Mutating a nanobody against a chlamydial DUF721 protein

A histidine sat on one of the target's helices, with leucines on one side and a glutamate on the other, offering both a ring to pack against and polar neighbours to pair with. The target was a DUF721 domain-containing protein from Chlamydiia, possibly a single domain of it, and the binder was a nanobody. All structures and mutation effects here were inferred by computer prediction, and none was measured.

Target sequence: MKRIPKSYDGNKPTSRQLKDLLPEIMTKINGKIDESPIEVLEAWAQIVGPKISKMARAVSFESGVLKVKVENSTLYSLLTLHEKERLLGEMRKQFPKVKIRNILFRIG

Starting nanobody: QVQLVESGGGLVRTGGSLRLSCAASGSMSSGDVWKWYRQAPGLQREWIATIHNQEIILYASSVEGRFTGSRENEETVYLYLNNLEPEDTAVYYCEVYVRSTGQNYWGQGTQVTVSS

Folding the sequences together gives this model.
Amino acid sequence: MKRIPKSYDGNKPTSRQLKDLLPEIMTKINGKIDESPIEVLEAWAQIVGPKISKMARAVSFESGVLKVKVENSTLYSLLTLHEKERLLGEMRKQFPKVKIRNILFRIG
Amino acid sequence: QVQLVESGGGLVRTGGSLRLSCAASGSMSSGDVWKWYRQAPGLQREWIATIHNQEIILYASSVEGRFTGSRENEETVYLYLNNLEPEDTAVYYCEVYVRSTGQNYWGQGTQVTVSS
Repeated sequence: MKRIPKSYDGNKPTSRQLKDLLPEIMTKINGKIDESPIEVLEAWAQIVGPKISKMARAVSFESGVLKVKVENSTLYSLLTLHEKERLLGEMRKQFPKVKIRNILFRIG
Repeated sequence: QVQLVESGGGLVRTGGSLRLSCAASGSMSSGDVWKWYRQAPGLQREWIATIHNQEIILYASSVEGRFTGSRENEETVYLYLNNLEPEDTAVYYCEVYVRSTGQNYWGQGTQVTVSS
């Protein structure tokens, strides 16, 4: 369903592009991309707040695992031992159609 | 072994402020982890803040920027509630995880009512 629109619309690249013709792709995309790595990463920062997100940054979401780089060992221990289950629950609540398996914290 | 008492709740108008406190009896340490929750009528209890120390405090997005937690000693935490809205009306509870016992303790709660 593809043609190259040389028209420089600017903002409507997908208005008719895929809505009716790629339901299988859109379903897969909705399961993985519409609630995709970018949205999952942004949700992390919203959930922990701006101060904590500077010290514990979400860096990737691959194969259901959210990787978070943590600046210091005290925060690492707090997140790993006391917050992980709540945070994972909140992420899953916001993204019920995305398979979020785990949050992996690493110092660095 | 540890008992928690919340205080500082009350009735305020929209836009008002309150300071809640949670005081523990028993042996506390700097490694203990304190949390604030609230429960509005008919709803499930909602986590609102986790306080480890003055530099490591997490907030729920619904209160970020308006509420401030503080831990200035080992037996007491505060929650400063600013720019209160009617939706903040709830019973506020504190919880502490005490490292030495490995257990969580809860207070009985303090009522906050925000009138429009």

Residues are numbered sequentially along each chain, without an antibody numbering scheme. At the start, the nanobody's Val33 and Tyr97 packed against that histidine, the target's His82, while its Lys35 bonded to the His82 backbone and formed a salt bridge with the target's Glu83. Each design mutated the nanobody and was compared with the incumbent, the best design so far.

The first design changed Tyr59 to Phe in CDR2 and Tyr97 to Leu in CDR3. Tyr59 had grazed the target's Ile47, and Tyr97 had rested on His82. The pair was predicted to leave the binder less potent than the incumbent. No reliable binding pose emerged. Losing the ring against the histidine may have mattered, but the two mutations could not be separated.

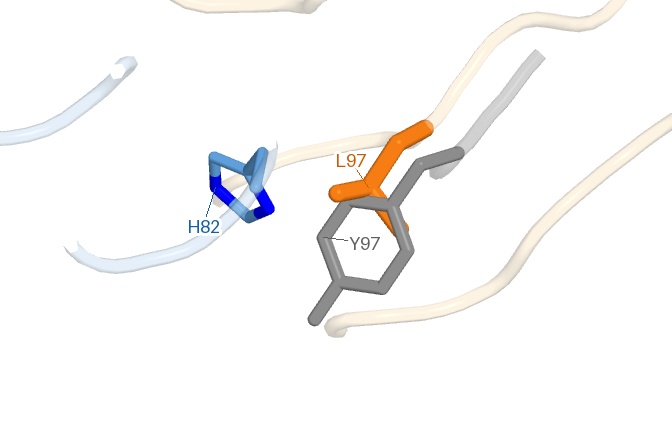
Tyr97 to Leu beside His82, with the old side chain gray, the new one orange and target residues blue. The close-ups each come from a single predicted structure, whose polar contacts are dashed; a bond that most other predictions lack is treated as absent in the text.

Next came Met28 to Ile, at a CDR1 position with no consistent target contact. By the model's reckoning, this variant was a weaker binder. Its placement was uncertain, and the contacts offered no explanation.

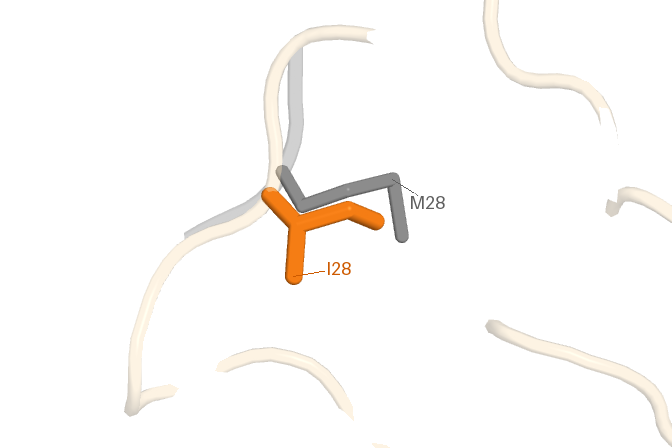
Met28 to Ile, with no target residue near enough to draw.

Another design combined Lys35 to Gln, Asn53 to Lys, Glu55 to Trp and Tyr97 to Gln. Lys35 had engaged the target's His82 and Glu83, Asn53 had brushed Thr74, Glu55 had paired with Lys51, and Tyr97 had met His82. Predicted affinity decreased, and the model found no convincing pose. Removing the charges behind the salt bridges was a plausible cause.

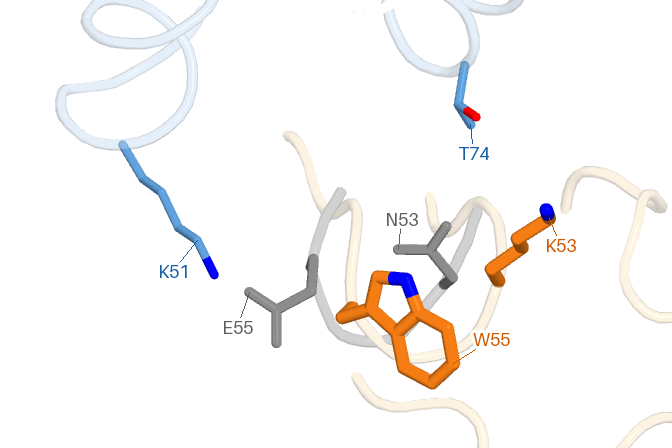
Glu55 to Trp and Asn53 to Lys near the target's Lys51 and Thr74, overlaid on the earlier pose.

Val33 to Pro altered a CDR1 residue that packed on the target's Leu78 and His82. What it produced in the model was weaker binding, without a dependable pose. Proline restricts the backbone, which may not have suited the loop in this sequence.

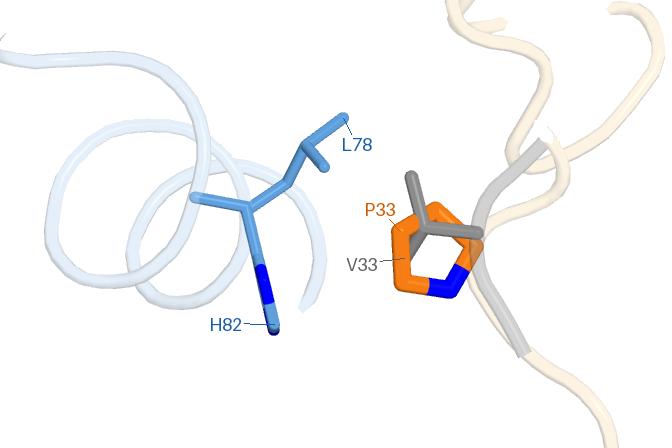
Val33 to Pro beside the target's Leu78 and His82.

Val33 to Ile was then joined by Glu55 to Leu, Leu58 to Arg and Tyr97 to Asn. Val33 and Tyr97 had flanked the target's His82, Glu55 had paired with Lys51, and Leu58 had lain loosely near Val48, Ile52, Leu78, Leu79, Glu83 and Arg86. The prediction suggested a less potent binder, with no trustworthy pose. A lost salt bridge, a lost ring or a charge in largely greasy surroundings could each have contributed.

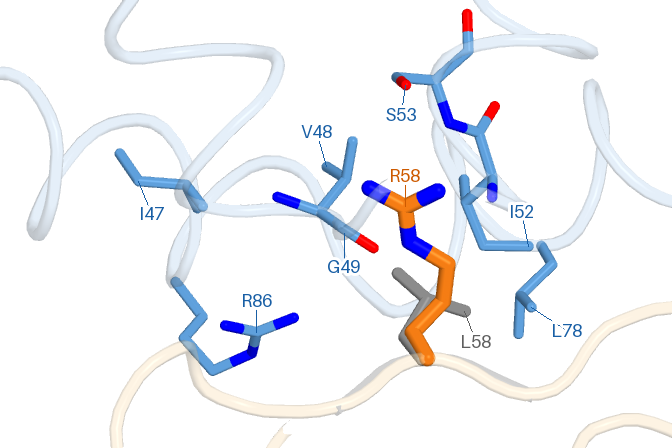
Leu58 to Arg near the target's Ile52, Leu78 and Arg86, overlaid on the earlier pose.

The following design made His52 to Met, Asn53 to Thr, Gln54 to Tyr and Tyr97 to Thr. His52 had packed on the target's Leu78 and Tyr97 on His82, while Asn53 and Gln54 had skimmed Thr74 and Lys51. The model judged it a weaker binder and could not place it with confidence. The ring at 97 was missing again, though never as the only change.

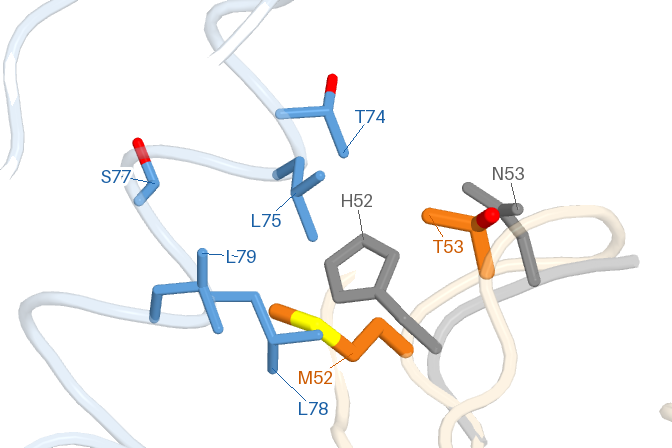
His52 to Met and Asn53 to Thr near the target's Thr74, Leu75 and Leu78, overlaid on the earlier pose.

Glu55 to Asp shortened the CDR2 acid paired with the target's Lys51, and Arg99 to Asp reversed a CDR3 charge with no steady partner. Predicted affinity increased, and this design became the incumbent. Asp55 kept the salt bridge, while Asp99 made no lasting contact. The shorter acid may have held the lysine with less flexibility, or the added negative charge may have suited this lysine-rich target.

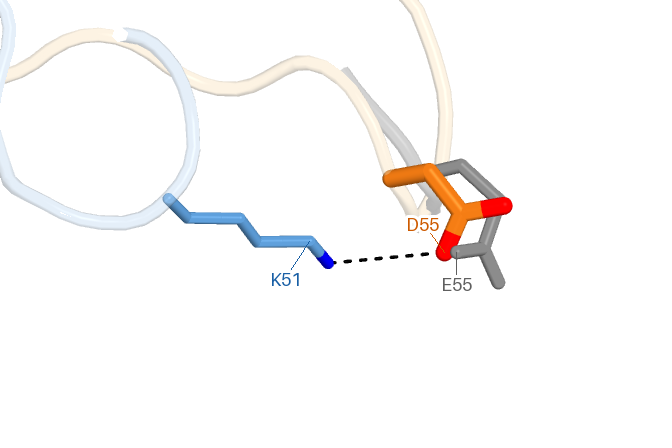
Glu55 to Asp beside the target's Lys51.

On that background came Gly31 to Asp, Asp32 to Ser, Val33 to Pro and His52 to Ala. The first two had no regular contacts, Val33 had touched the target's Leu78 and His82, and His52 now lay on Thr74 and Leu78. The computed result was tighter binding, and all four mutations were carried forward. Pro33 kept valine's partners, while Ala52 touched only Leu78. Since proline alone had fared worse earlier, its effect probably depended on context, perhaps a reshaped CDR1 or room freed at 52.

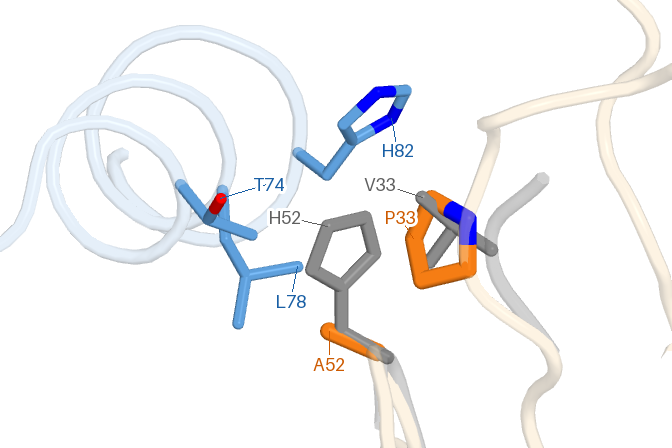
Val33 to Pro and His52 to Ala near the target's Thr74, Leu78 and His82.

Tyr97 to Phe removed the hydroxyl from the ring lying on the target's His82. This was expected to leave the binder about equally potent, so the incumbent stayed. Phe97 still packed on the histidine, suggesting that the hydroxyl contributed little.

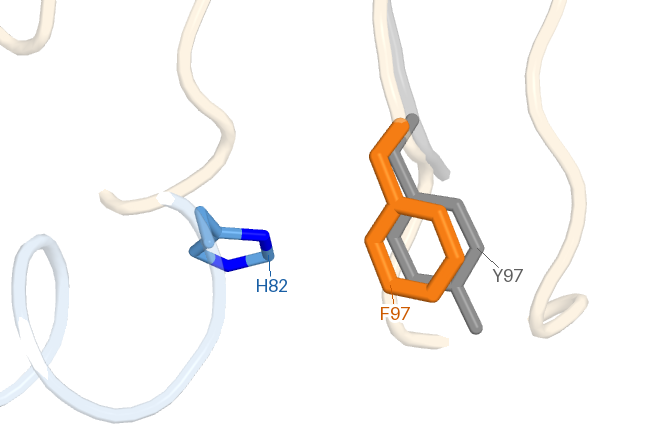
Tyr97 to Phe beside the target's His82.

Pro33 to Asn was paired with Ile56 to Phe. Pro33 had met the target's Leu78 and His82, and Ile56, in CDR2, had nestled against Met55, Thr74 and Leu75. By the model's estimate, the variant was a far weaker binder, lacking a credible pose. A polar amide may have matched the leucine poorly, or the phenyl ring may have crowded its neighbours.

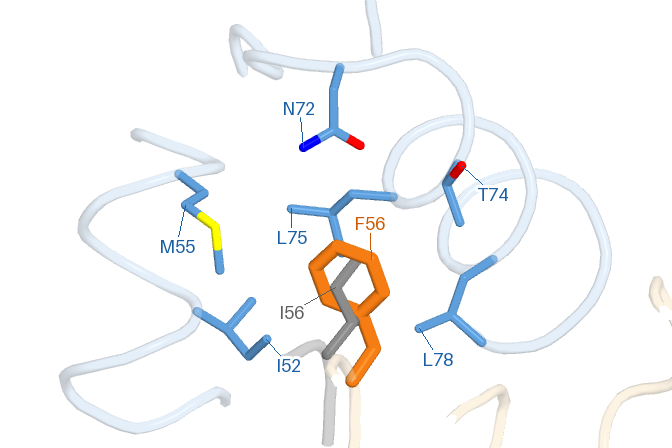
Ile56 to Phe among the target's Ile52, Met55, Thr74 and Leu75.

Ile57 to Leu and Tyr97 to Leu changed a residue grazing the target's Ile52 and the ring on His82. Predicted affinity fell sharply. Both leucines kept those contacts, although the nanobody's Leu58 stopped packing on the target's Glu83. The contacts did not explain so large a drop, but leucine may have been a poor substitute for a flat ring.

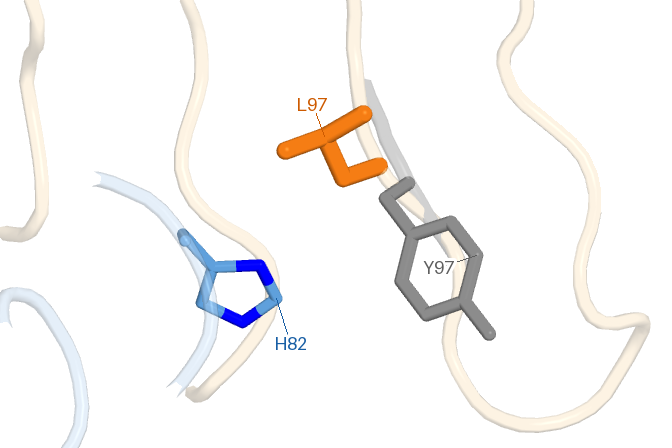
Tyr97 to Leu beside the target's His82.

The next design carried Ser32 to Asp, Gln54 to Arg, Asp55 to Glu and Tyr59 to Phe. Ser32 had no stable partner, Gln54 and Tyr59 had brushed the target's Lys51 and Ile47, and Asp55 had held Lys51 by a salt bridge and a backbone hydrogen bond. The modelled outcome was much weaker binding, with no settled pose. Arginine may have repelled the lysine, and the longer acid may have fitted less well.

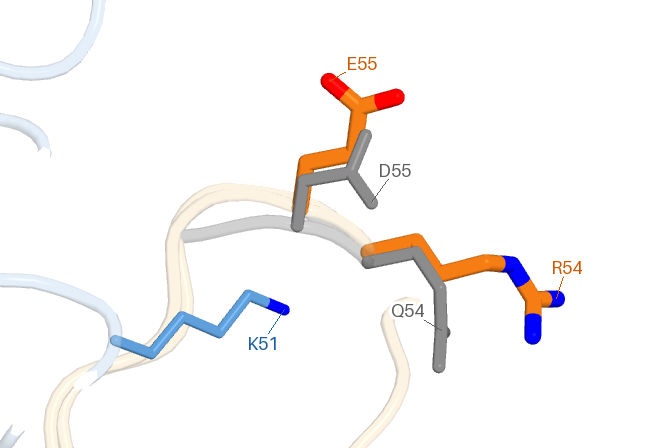
Asp55 to Glu and Gln54 to Arg near the target's Lys51.

Asp55 to Trp and Ile56 to Asp replaced the partner of the target's Lys51 and the residue lying on Met55, Thr74 and Leu75. These were predicted to render the binder far less potent, and no reliable pose remained. The likely trouble was mismatched chemistry, with a hydrophobic ring facing the lysine and an acid facing a mostly nonpolar patch.

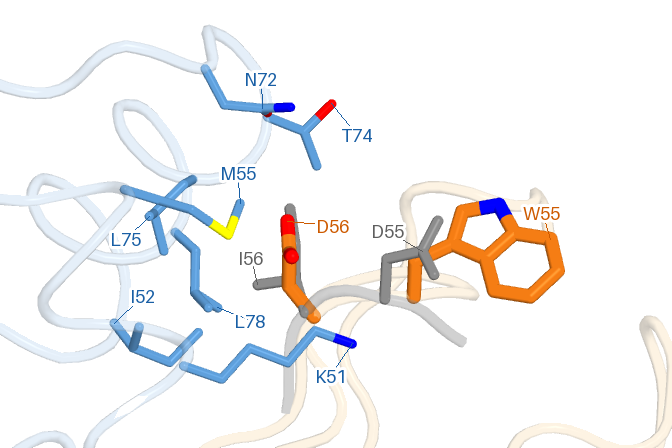
Asp55 to Trp and Ile56 to Asp near the target's Lys51, Met55, Thr74 and Leu75, overlaid on the earlier pose.

Pro33 to Glu put a charge on the residue touching the target's Leu78 and His82. The model rated this a far weaker binder and left its position unresolved. Pressing a carboxylate against leucine would cost it its surrounding water, which probably contributed.

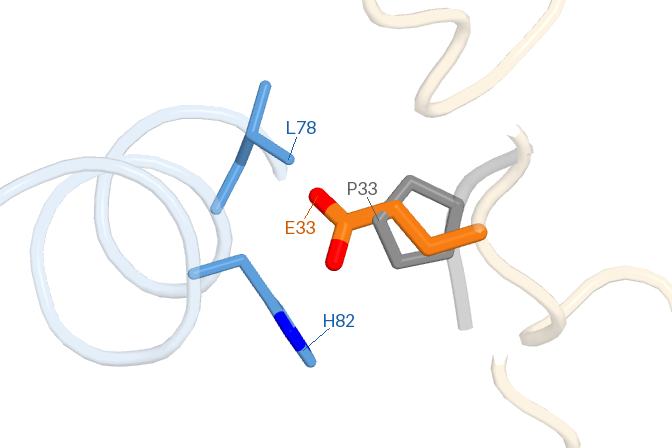
Pro33 to Glu near the target's Leu78 and His82, overlaid on the earlier pose.

Pro33 to Ile changed the same contact, together with Gln54 to Pro at the edge of the target's Lys51. Predicted affinity was roughly maintained, and the incumbent stayed. Ile33 packed on Leu78 and His82, while Pro54 had no steady contact. The nanobody's Leu58 again left the target's Glu83, so that contact appeared dispensable. Compact nonpolar character at 33 seemed to matter more than proline itself.

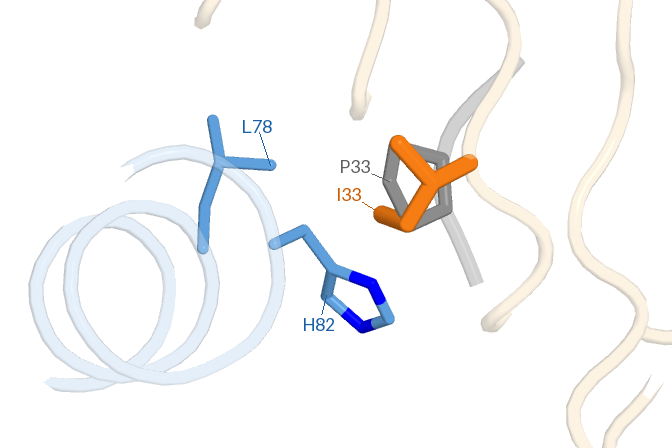
Pro33 to Ile beside the target's Leu78 and His82.

Leu58 to Trp enlarged a CDR2 residue that now packed on the target's Ile52 and Glu83. In the model it gave much weaker binding and no convincing pose. The indole was probably too bulky for the space between the target's helices.

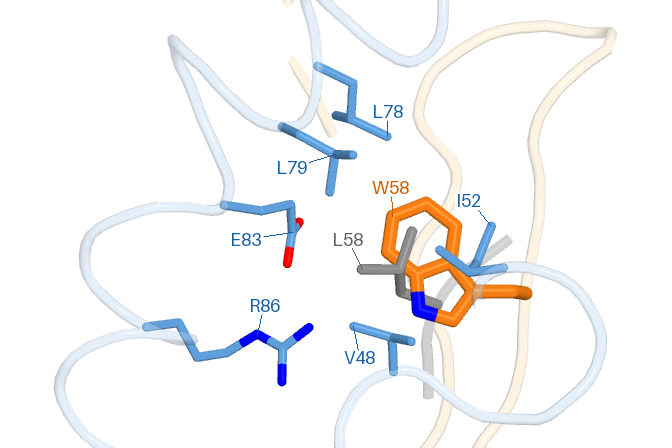
Leu58 to Trp among the target's Val48, Ile52, Leu78, Leu79, Glu83 and Arg86.

Ile57 to Lys altered a residue that only skimmed the target's Ile52. The prediction pointed to a less potent binder. Lys57 kept that faint contact, and neighbouring Leu58 lost its packing on the target's Glu83. The contacts explained little, though isoleucine's branched side chain may have helped support CDR2.

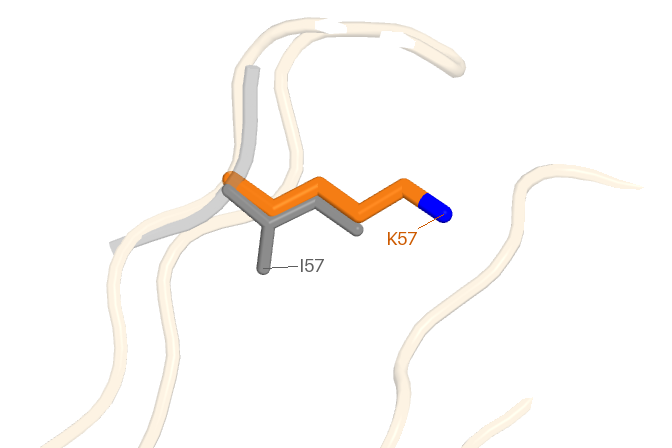
Ile57 to Lys, with no target residue near enough to draw.

Asp55 to Glu and Ile56 to Thr changed the acid holding the target's Lys51 and the side chain on Met55, Thr74 and Leu75. By the model's reckoning, this was a far weaker binder, with no dependable pose. Threonine may have been too small and polar for the patch, although the longer acid could have shared the blame.

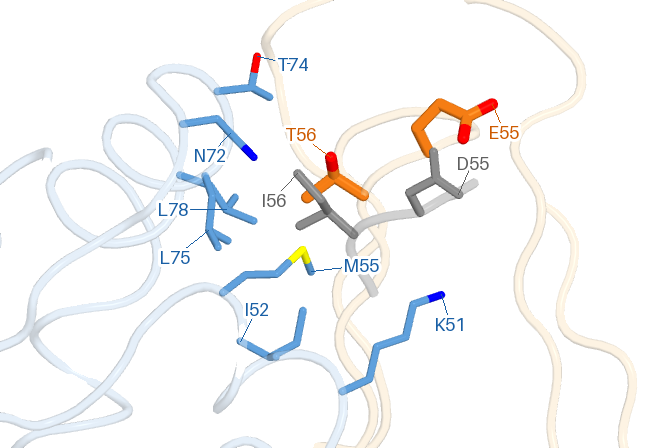
Ile56 to Thr and Asp55 to Glu near the target's Lys51, Met55, Thr74 and Leu75.

Met28 to Ile was tried again, now on the altered CDR1, where the methionine still had no steady target contact. Predicted affinity increased, and the variant became the incumbent. Ile28 made no regular contact either, so any benefit was presumably indirect, perhaps through loop shape. The same mutation had given opposite results on different backgrounds.

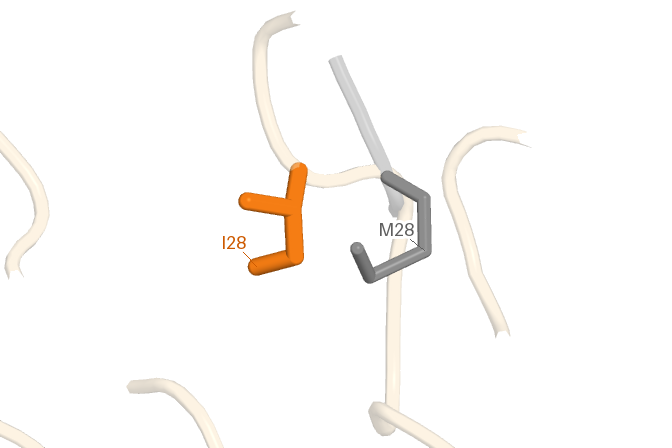
Met28 to Ile, with no target residue close enough to show.

That design was the best overall, carrying Met28 to Ile, Gly31 to Asp, Asp32 to Ser, Val33 to Pro, His52 to Ala, Glu55 to Asp and Arg99 to Asp. It was predicted to bind far better than the start, although its modelled interface was only moderately confident.

Final nanobody: QVQLVESGGGLVRTGGSLRLSCAASGSISSDSPWKWYRQAPGLQREWIATIANQDIILYASSVEGRFTGSRENEETVYLYLNNLEPEDTAVYYCEVYVDSTGQNYWGQGTQVTVSS

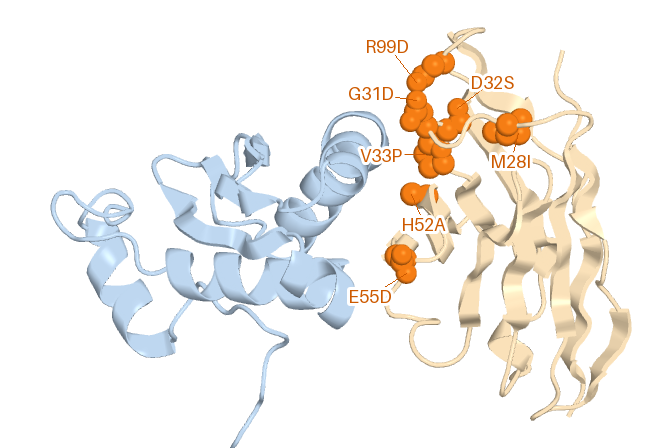
The final complex, with the target pale blue, the binder pale orange and side chains that differ from the start as orange spheres.

The predictions favored a binder that covered the target's Leu78 and His82 with a compact nonpolar residue at 33, proline or isoleucine in the later background, and met His82 with tyrosine or phenylalanine at 97. Ala52 sufficed against Leu78. Lys35 bonded to the target's His82 backbone and Glu83, Thr50 also hydrogen-bonded to Glu83, and framework Trp47 packed on Arg86, though none of these was tested alone.

In CDR2, the predictions favored aspartate at 55 beside the target's Lys51, where the final model kept the backbone hydrogen bond but no longer showed the salt bridge. They also favored medium-sized aliphatic residues, with Ile56 on the target's Met55, Thr74 and Leu75, and Leu58 on Ile52. The clearest things to avoid were an acid at 33, lysine at 57 and tryptophan at 58. Replacing Ile56, removing the acid at 55 or losing the ring at 97 also went with weaker predicted binding, but always alongside other mutations.